Mutating a minibinder against a DUF4274 protein

The target is a DUF4274 domain-containing protein from Bacillaceae.

Target sequence: MKHTTKRIIEKFPMLEEKILAHESGLSAEEAIQSLDCIEQTFLKLAWFFENPNHANFDLTSLYKNLEDDWLEWALELITLYFRQDTYLIKKPSFSIIKENDSNYLNQSQFANYLTEHGLKYDRAKVKNYYDRGIIPEADLIISNTKYWSIESVQAYCEKEKGKL

Starting binder sequence: QSHEIMALAKFIAQLLKFYKKSKKDGKKLMKKLLKRLVKIILLLDKEQVEEVVKAVKEELKEEGAEDLFEVFAEVFEEVLNQ

Computed backbone of the complex, before any changes:
């Protein structure tokens, strides 16, 4: 059972039976009949957390059925699910580790990094050297914007500093 | 795993659709969740980030909503420029 599902059951203990019975073939219509709209929303969210490939969660339910603190808590659970209940992050963590830290730099940030570390680079030089194949290929391109991982930028920076 | 990447991508595609169709308060909340999910994506290794980004674009294409990928890219830029 996922951490997020346990959090839902703590808040709505009557849902545990319905969550467990869903694997045994209890229909969605039967499961929700005795529940108010808030409880139904969190039951459907728990079904998504337990089986995301087979339970399509309708985000309309969050917006229409939940207000204020309930909606914020649902958004926190969804965030927690992807951080902790999946294998996407190799080191699961309960803390907000480096959420404000960027693991990727755009072209301007790349130039700033190099300049701050003692190289004479501006944005135009980064672009020129990229076009010439001197700077490594971007690690990500999203809608024509280039990004480099901090590791790629650091490795390039150290290589170039060795030439000085 | 690839199925977890697809789950995240499908969720983001749905979120982008609601963001574009929502009124002011709903749009604010959906953008807040989009930013939180982009921050999670930025913690992944390069191969997984590329796979998520590709899956989001493909999911939007299947739904006839490829234009919403620009909204996703804008959120990416906003998170990176914080």
């Amino acid at each position: 059972m996922k951490h997020t599902t346990k959090r839902i059951i703590e808040k709505f203990p009557m849902l545990e039976e319905k969550i467990l019975a869903h694997e045994s073939g209890l229909s969605a219509e039967e499961a929700i009949q005795s529940l108010d709209c808030i409880e139904q929303t969190f039951l459907k969210l728990a079904w998504f957390f337990e089986n995301p490939n087979h339970a399509n969660f309708d985000l309309t339910s969050l917006y229409k059925n939940l207000e204020d603190d309930w909606l914020e808590w649902a958004l926190e659970l969804i965030t927690l699910y992807f951080r902790q209940d999946t294998y996407l992050i190799k080191k699961p963590s309960f803390s907000i580790i480096k959420e404000n830290d960027s693991n990727y730099l755009n072209q301007s940030q790349f130039a700033n990094y190099l300049t701050e570390h003692g190289l004479k680079y501006d944005r135009a030089k980064v672009k020129n050297y990229y076009d010439r194949g001197i700077i490594p290929e971007a690690d990500l391109i999203i809608s024509n914007t280039k990004y480099w991982s901090i590791e790629s930028v650091q490795a390039y920076c150290e290589k170039e500093k060795g030439k000085l | 795993q690839s199925h977890e990447i697809m789950a995240l991508a499908k969720f983001i595609a749905q979120l982008l659709k609601f963001y574009k169709k929502s009124k002011k308060d709903g749009k604010k909340l959906m953008k807040k969740l989009l930013k939180r999910l982009v921050k999670i994506i930025l913690l992944l290794d390069k191969e997984q980030v590329e796979e998520v980004v590709k899956a989001v674009k493909e999911e939007l294409k299947e739904e006839g909503a490829e234009d919403l990928f620009e909204v996703f890219a804008e959120v990416f830029e906003e998170v990176l420029n914080q």

All structures and outcomes here are computed rather than measured, with each effect judged by comparing predicted interfaces.

Problem: What happens when the binder's first helix takes Glu4 to Gln and Phe11 to His?

Solution: Predicted binding is much weaker, and the variant cannot be placed reliably on the target. Phe11 originally sits among the target's Phe48, Leu59, Ile78 and Phe82, while Glu4 hydrogen bonds to the backbone of target Tyr87. A polar histidine probably suits that oily pocket poorly, though either mutation could contribute.

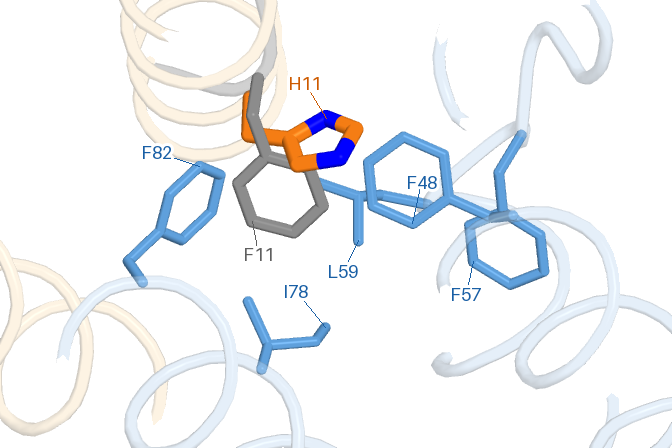
Phe11 to His beside target Phe48, Leu59, Ile78 and Phe82, with the old side chain gray, the new one orange and target residues blue. These views use one predicted model apiece and draw its polar contacts as dashes; the description keeps to bonds found in a majority of the models.

Problem: How does the starting design respond to Arg36 to Tyr and Ile40 to Ser in helix 2?

Solution: It becomes a far poorer predicted binder, again without a dependable pose. Tyrosine lacks the charge for Arg36's salt bridge to target Glu72, and serine is probably too small and polar to replace Ile40 against target Thr79, Phe82 and Arg83.

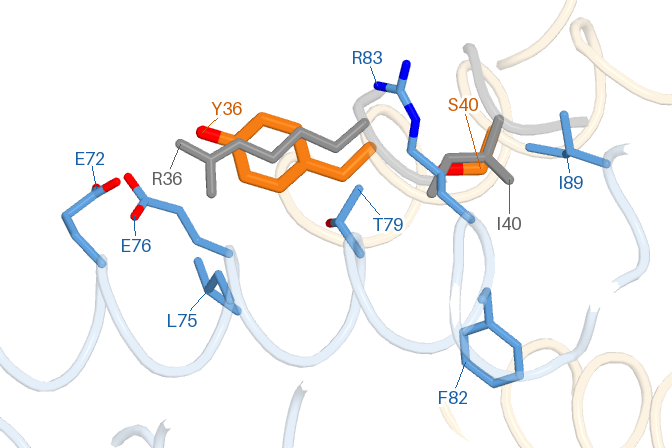
Arg36 to Tyr and Ile40 to Ser, with target Glu72, Thr79, Phe82 and Arg83.

Problem: What about Glu4 to Phe in helix 1, with Leu44 to Ile in the loop after helix 2?

Solution: The pair is predicted to strengthen binding and gives the best design so far. Phe4 gives up the hydrogen bond to target Tyr87 but reaches Pro52, a good partner for an aromatic ring, while staying against Thr86 and Leu88. Ile44 keeps leucine's contact with target Leu88, and the backbone of binder His3 gains a hydrogen bond to target Asn53. Neither mutation can be credited alone.

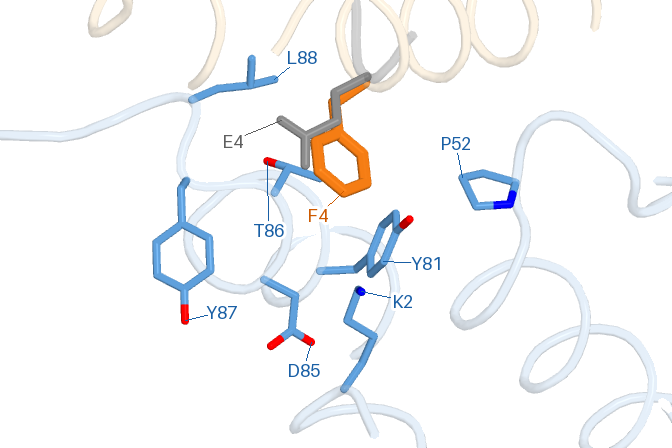
Glu4 to Phe, with target Pro52, Thr86, Tyr87 and Leu88.

Problem: What follows from Ala7 to Lys in helix 1 and Asn81 to Arg in helix 4?

Solution: Predicted affinity is much lower. Ala7 rests on target Pro52; lysine also reaches Phe48 and Phe82 and bonds to the Pro52 backbone. Arg81 finds no lasting partner, and binder His3 and Gln14 lose hydrogen bonds to target Asn53 and Phe57. Crowding a charged side chain into a hydrophobic patch may cost more than its new contacts return.

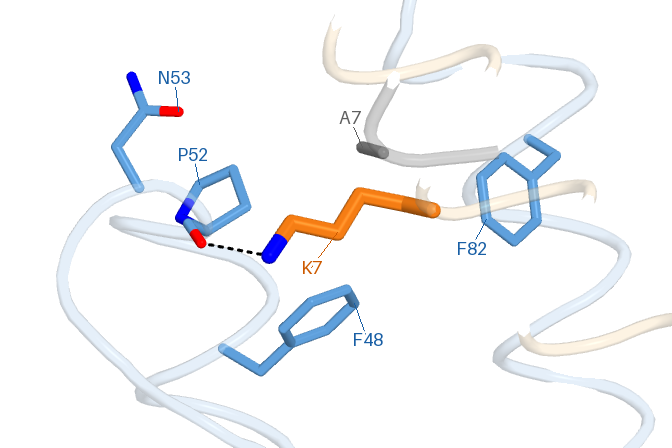
Ala7 to Lys, with target Phe48, Pro52, Asn53 and Phe82.

Problem: Does reversing a charge in helix 3, Glu47 to Lys, matter?

Solution: Predicted binding is essentially unchanged, and the mutation is not kept. Neither side chain makes a consistent contact with the target, which probably explains the indifference.

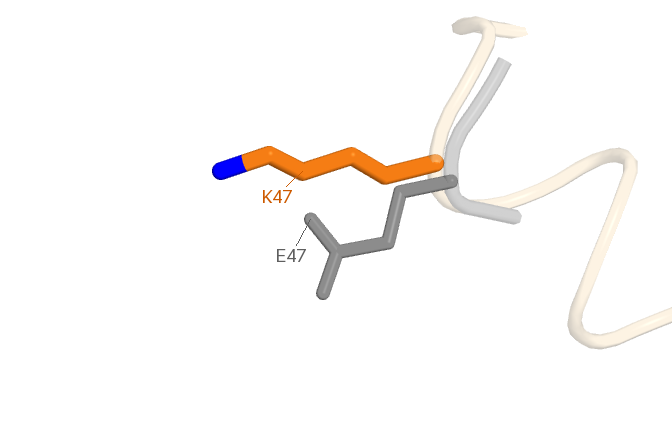
Glu47 to Lys, with no target residue near enough to draw.

Problem: How do Phe4 to Asn in helix 1 and Ser22 to Gln in the following loop fare?

Solution: Predicted affinity is higher, so both join Ile44 in the best design so far. Asn4 leaves target Pro52 but stays against Thr86 and Leu88, and its small amide hydrogen bonds to the Thr86 backbone. Gln22 grazes target Tyr63, where serine had no regular contact. The new hydrogen bond is a plausible cause, but is not tested separately.

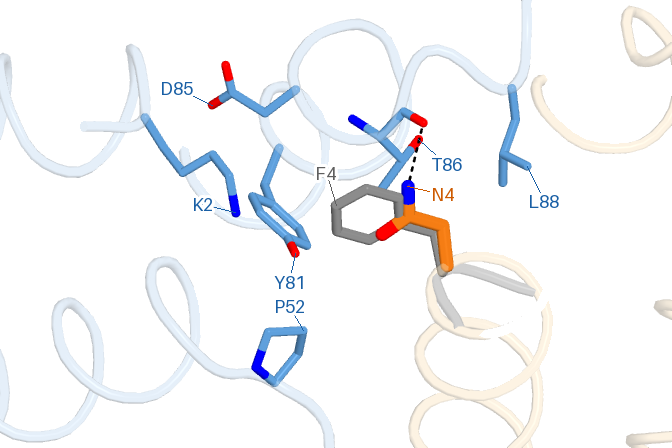
Phe4 to Asn, with target Pro52, Thr86 and Leu88.

Problem: What does Lys10 to Asn do in helix 1?

Solution: It is predicted to weaken binding. Lys10 only brushes target Asn53, whereas asparagine settles against Asn56. Meanwhile binder His3 loses its hydrogen bond to target Asn53, Ala7 trades target Pro52 for Phe82, and Leu29 leaves target Leu71. The cost may lie in these knock-on changes.

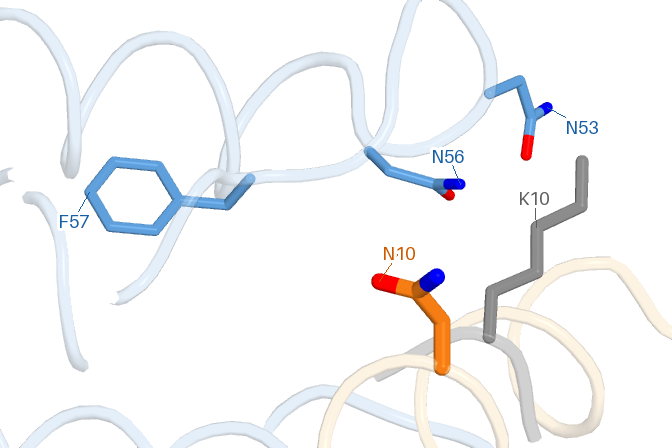
Lys10 to Asn, with target Asn53, Asn56 and Phe57.

Problem: What comes of Phe11 to Pro in helix 1 and Glu70 to Met in helix 4?

Solution: Predicted binding is far weaker, and no trustworthy pose emerges. Proline removes the ring from the target's hydrophobic pocket and tends to break helices. Methionine is also ill equipped to replace Glu70's hydrogen bond to target Ser143. Both variants that replace Phe11 lose their pose, suggesting that it is an anchor, although each carries a second mutation.

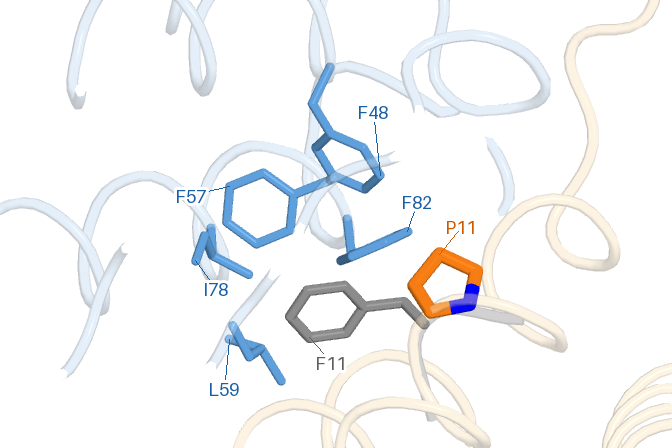
Phe11 to Pro laid onto the earlier design's pose, with target Phe48, Phe57, Leu59, Ile78 and Phe82.

Problem: What is the effect of Ile44 to Met in the loop after helix 2?

Solution: This variant is a better predicted binder and becomes the best design so far. Met44 still lies against target Leu88, and its backbone now hydrogen bonds to Asn103 and Tyr104. The backbones of binder Leu42 and Leu43 also bond to target Asn103, and Leu43 meets target Asp101. The flexible, unbranched methionine may let this whole stretch settle against the target's loop.

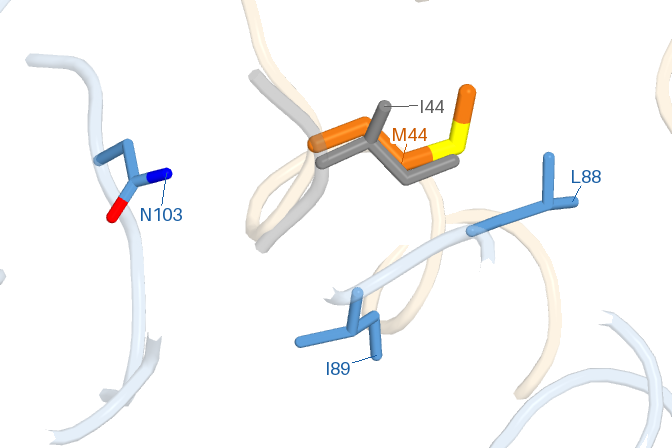
Ile44 to Met, with target Leu88, Ile89 and Asn103.

Problem: What if the binder takes Gln14 to Phe in helix 1 and Ala73 to Phe in helix 4?

Solution: Predicted affinity is far lower. Phe14 still touches target Leu59 but cannot make glutamine's hydrogen bonds to the Phe57 and Leu59 backbones. Phe73 presses on target Ile142, Thr145 and Tyr147, in a region that alanine hardly reaches. The binder shifts position, and its His3 and Ala7 lose contacts, so the added bulk may disturb the overall fit.

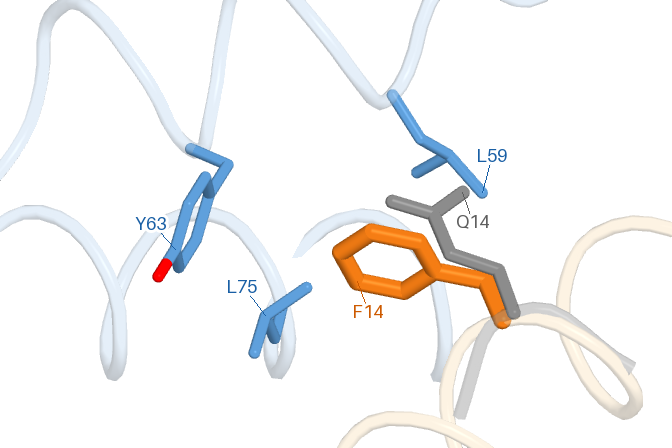
Gln14 to Phe, with the old binder laid onto the new pose beside target Leu59, Tyr63 and Leu75.

Problem: How does Leu43 to Phe, at the end of helix 2, affect the design?

Solution: Predicted binding is weaker. Phenylalanine keeps the contact with target Ile89 but loses Asp101 and the backbone hydrogen bond to Asn103. Binder Leu42 and Met44 also lose backbone bonds, to target Asn103 and Tyr104 respectively. Leucine's shape seems to let these main chains meet in a way the ring does not.

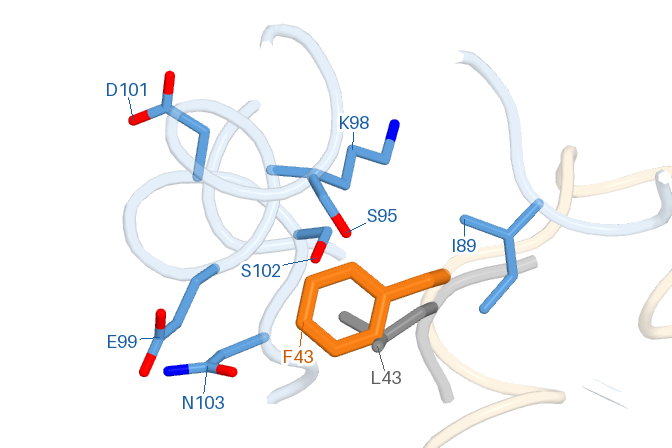
Leu43 to Phe, with target Ile89, Asp101, Ser102 and Asn103.

Problem: Where do Asp45 to Leu, in the loop before helix 3, and Glu77 to Tyr, in helix 4, lead?

Solution: Together they are predicted to weaken binding greatly. Glu77 lies against target Thr145 and hydrogen bonds to Tyr147, whereas tyrosine merely skims them. Leu45 exchanges a faint contact with target Tyr104 for packing against Lys90. Losing a carboxylate well matched to the Tyr147 hydroxyl may explain part of the drop.

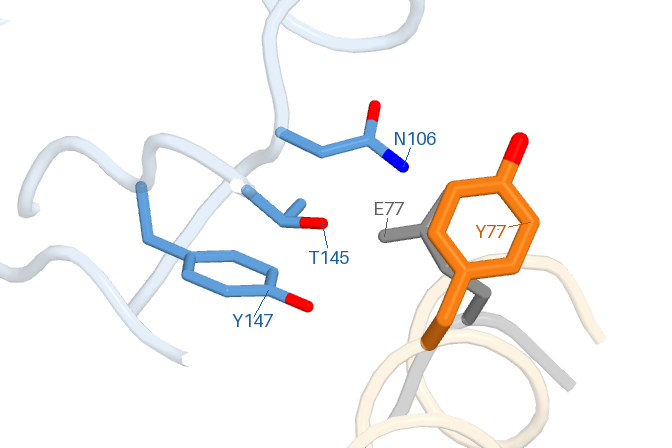
Glu77 to Tyr, with target Asn106, Thr145 and Tyr147.

Problem: What do Gly26 to Ser and Leu43 to Ile, at opposite ends of helix 2, do?

Solution: The result is a much poorer predicted binder. Ser26 makes fuller contact with target Tyr63 than glycine does. Ile43, like Phe43, keeps target Ile89 but loses Asp101 and Asn103, and Met44 again loses its bond to target Tyr104. The repeat suggests that hydrophobicity alone is not enough at position 43, though Ser26 may add to the damage.

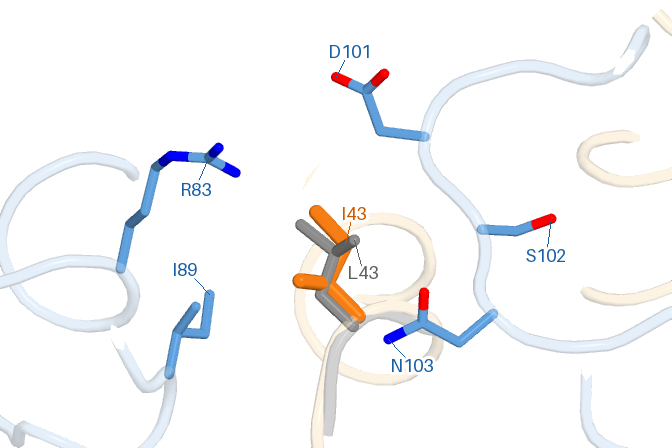
Leu43 to Ile, with target Arg83, Ile89, Asp101 and Asn103.

Problem: What about Asp45 to Asn and Gln48 to Asp, around the start of helix 3?

Solution: Predicted affinity is lower. Asn45 comes to rest on target Lys90, and Asp48 drops glutamine's slight contact with target Leu88. Nearby, Leu43 leaves target Asp101 and Met44 loses its bond to target Tyr104. Other backbone bonds form, so the contacts do not fully explain the result.

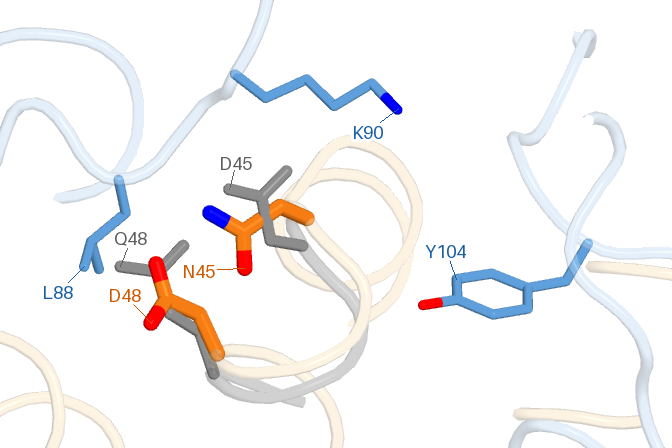
Asp45 to Asn and Gln48 to Asp, with target Leu88, Lys90 and Tyr104.

Problem: How do Gln14 to Glu in helix 1 and Glu77 to Asp in helix 4 compare with the best design so far?

Solution: They make a poorer predicted binder. Glu14 loses the hydrogen bonds to the backbones of target Phe57 and Leu59, probably because a carboxylate lacks the amide's donor group. The shorter Asp77 still bonds to target Tyr147 but no longer packs against it or Thr145. Either loss could matter.

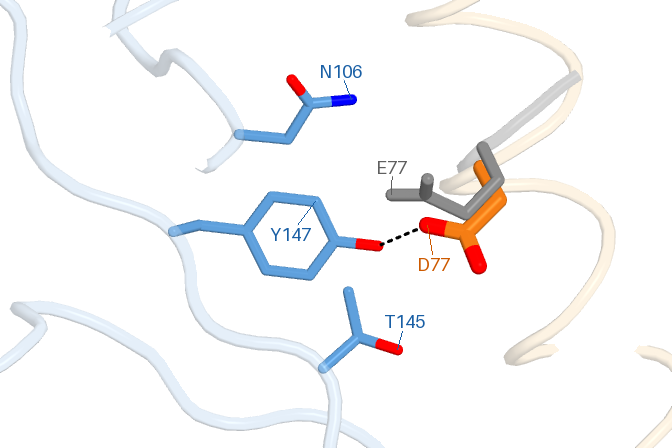
Glu77 to Asp, with target Asn106, Thr145 and Tyr147.

Problem: What happens with Phe18 to Ile in helix 1 and Glu77 to Leu in helix 4?

Solution: Binding is predicted to be much weaker. Ile18 retains target Leu59 and Thr60 but misses Tyr63, which the larger ring reaches. Leu77 nestles against target Tyr104, Asn106 and Tyr147, yet its side chain cannot hydrogen bond. Binder Leu42 also loses its hold on target Ser102, Asn103 and Tyr104. The new packing apparently fails to offset these losses.

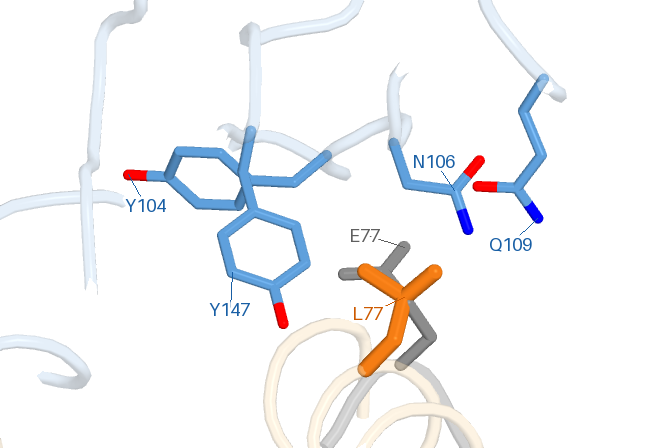
Glu77 to Leu, with the old binder laid onto the new pose beside target Tyr104, Asn106 and Tyr147.

Problem: What results from Arg36 to Gly in helix 2 and Phe76 to Glu in helix 4?

Solution: Predicted affinity is sharply lower. Glycine removes the salt bridge to target Glu72 and the contact with Thr79, and may loosen the helix. Glu76 still touches target Ile142, but offers that hydrophobic side chain a charge in place of a ring. Both changes plausibly hurt.

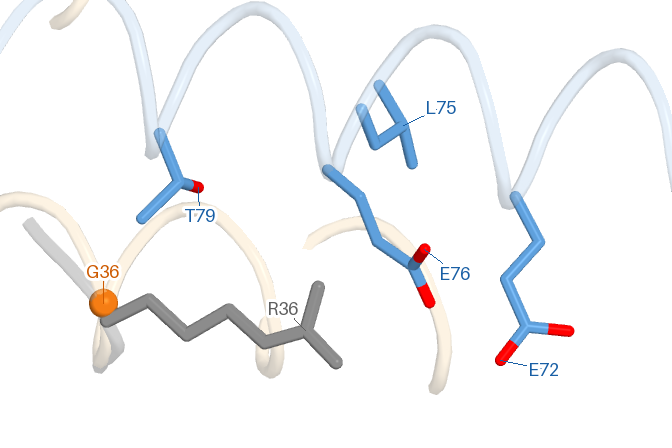
Arg36 to Gly, with target Glu72, Leu75, Glu76 and Thr79.

The best design overall differs from the start by Glu4 to Asn, Ser22 to Gln and Leu44 to Met, and its predicted binding is much stronger.

Final binder sequence: QSHNIMALAKFIAQLLKFYKKQKKDGKKLMKKLLKRLVKIILLMDKEQVEEVVKAVKEELKEEGAEDLFEVFAEVFEEVLNQ

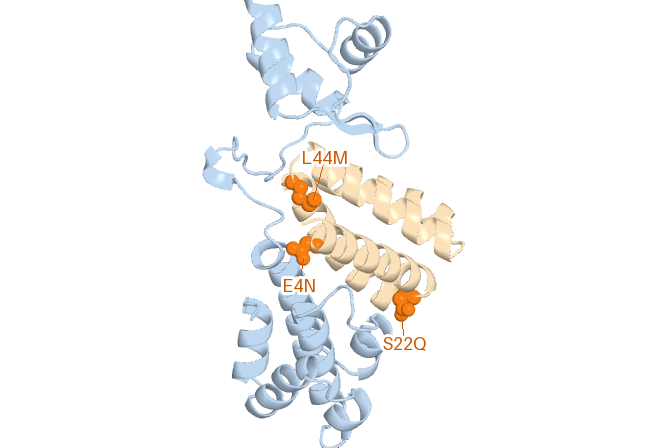
The final complex, with the target pale blue, the binder pale orange and side chains that differ from the start as orange spheres.

The predictions favor a binder that covers the target's hydrophobic face, with Phe11 among target Phe48, Phe57, Leu59, Ile78 and Phe82, Phe18 reaching target Tyr63, and Ile40 against target Phe82. At a separate patch, binder Phe76 covers target Ile142. Polar side chains appear to need matching length and chemistry: amides at binder positions 4 and 14 for the target's backbone, Arg36 for target Glu72, and Glu77 for target Tyr147. These preferences are inferred from paired mutations.

Single mutations give firmer support to the binder's Leu43 and Met44, whose backbones bond to the target loop around Asn103, and to Lys10 over asparagine. The predictions argue against histidine or proline at position 11, extra bulk at 7 or 73, phenylalanine or isoleucine at 43, and giving up the hydrogen bonds of Gln14 or Glu77 for hydrophobic packing.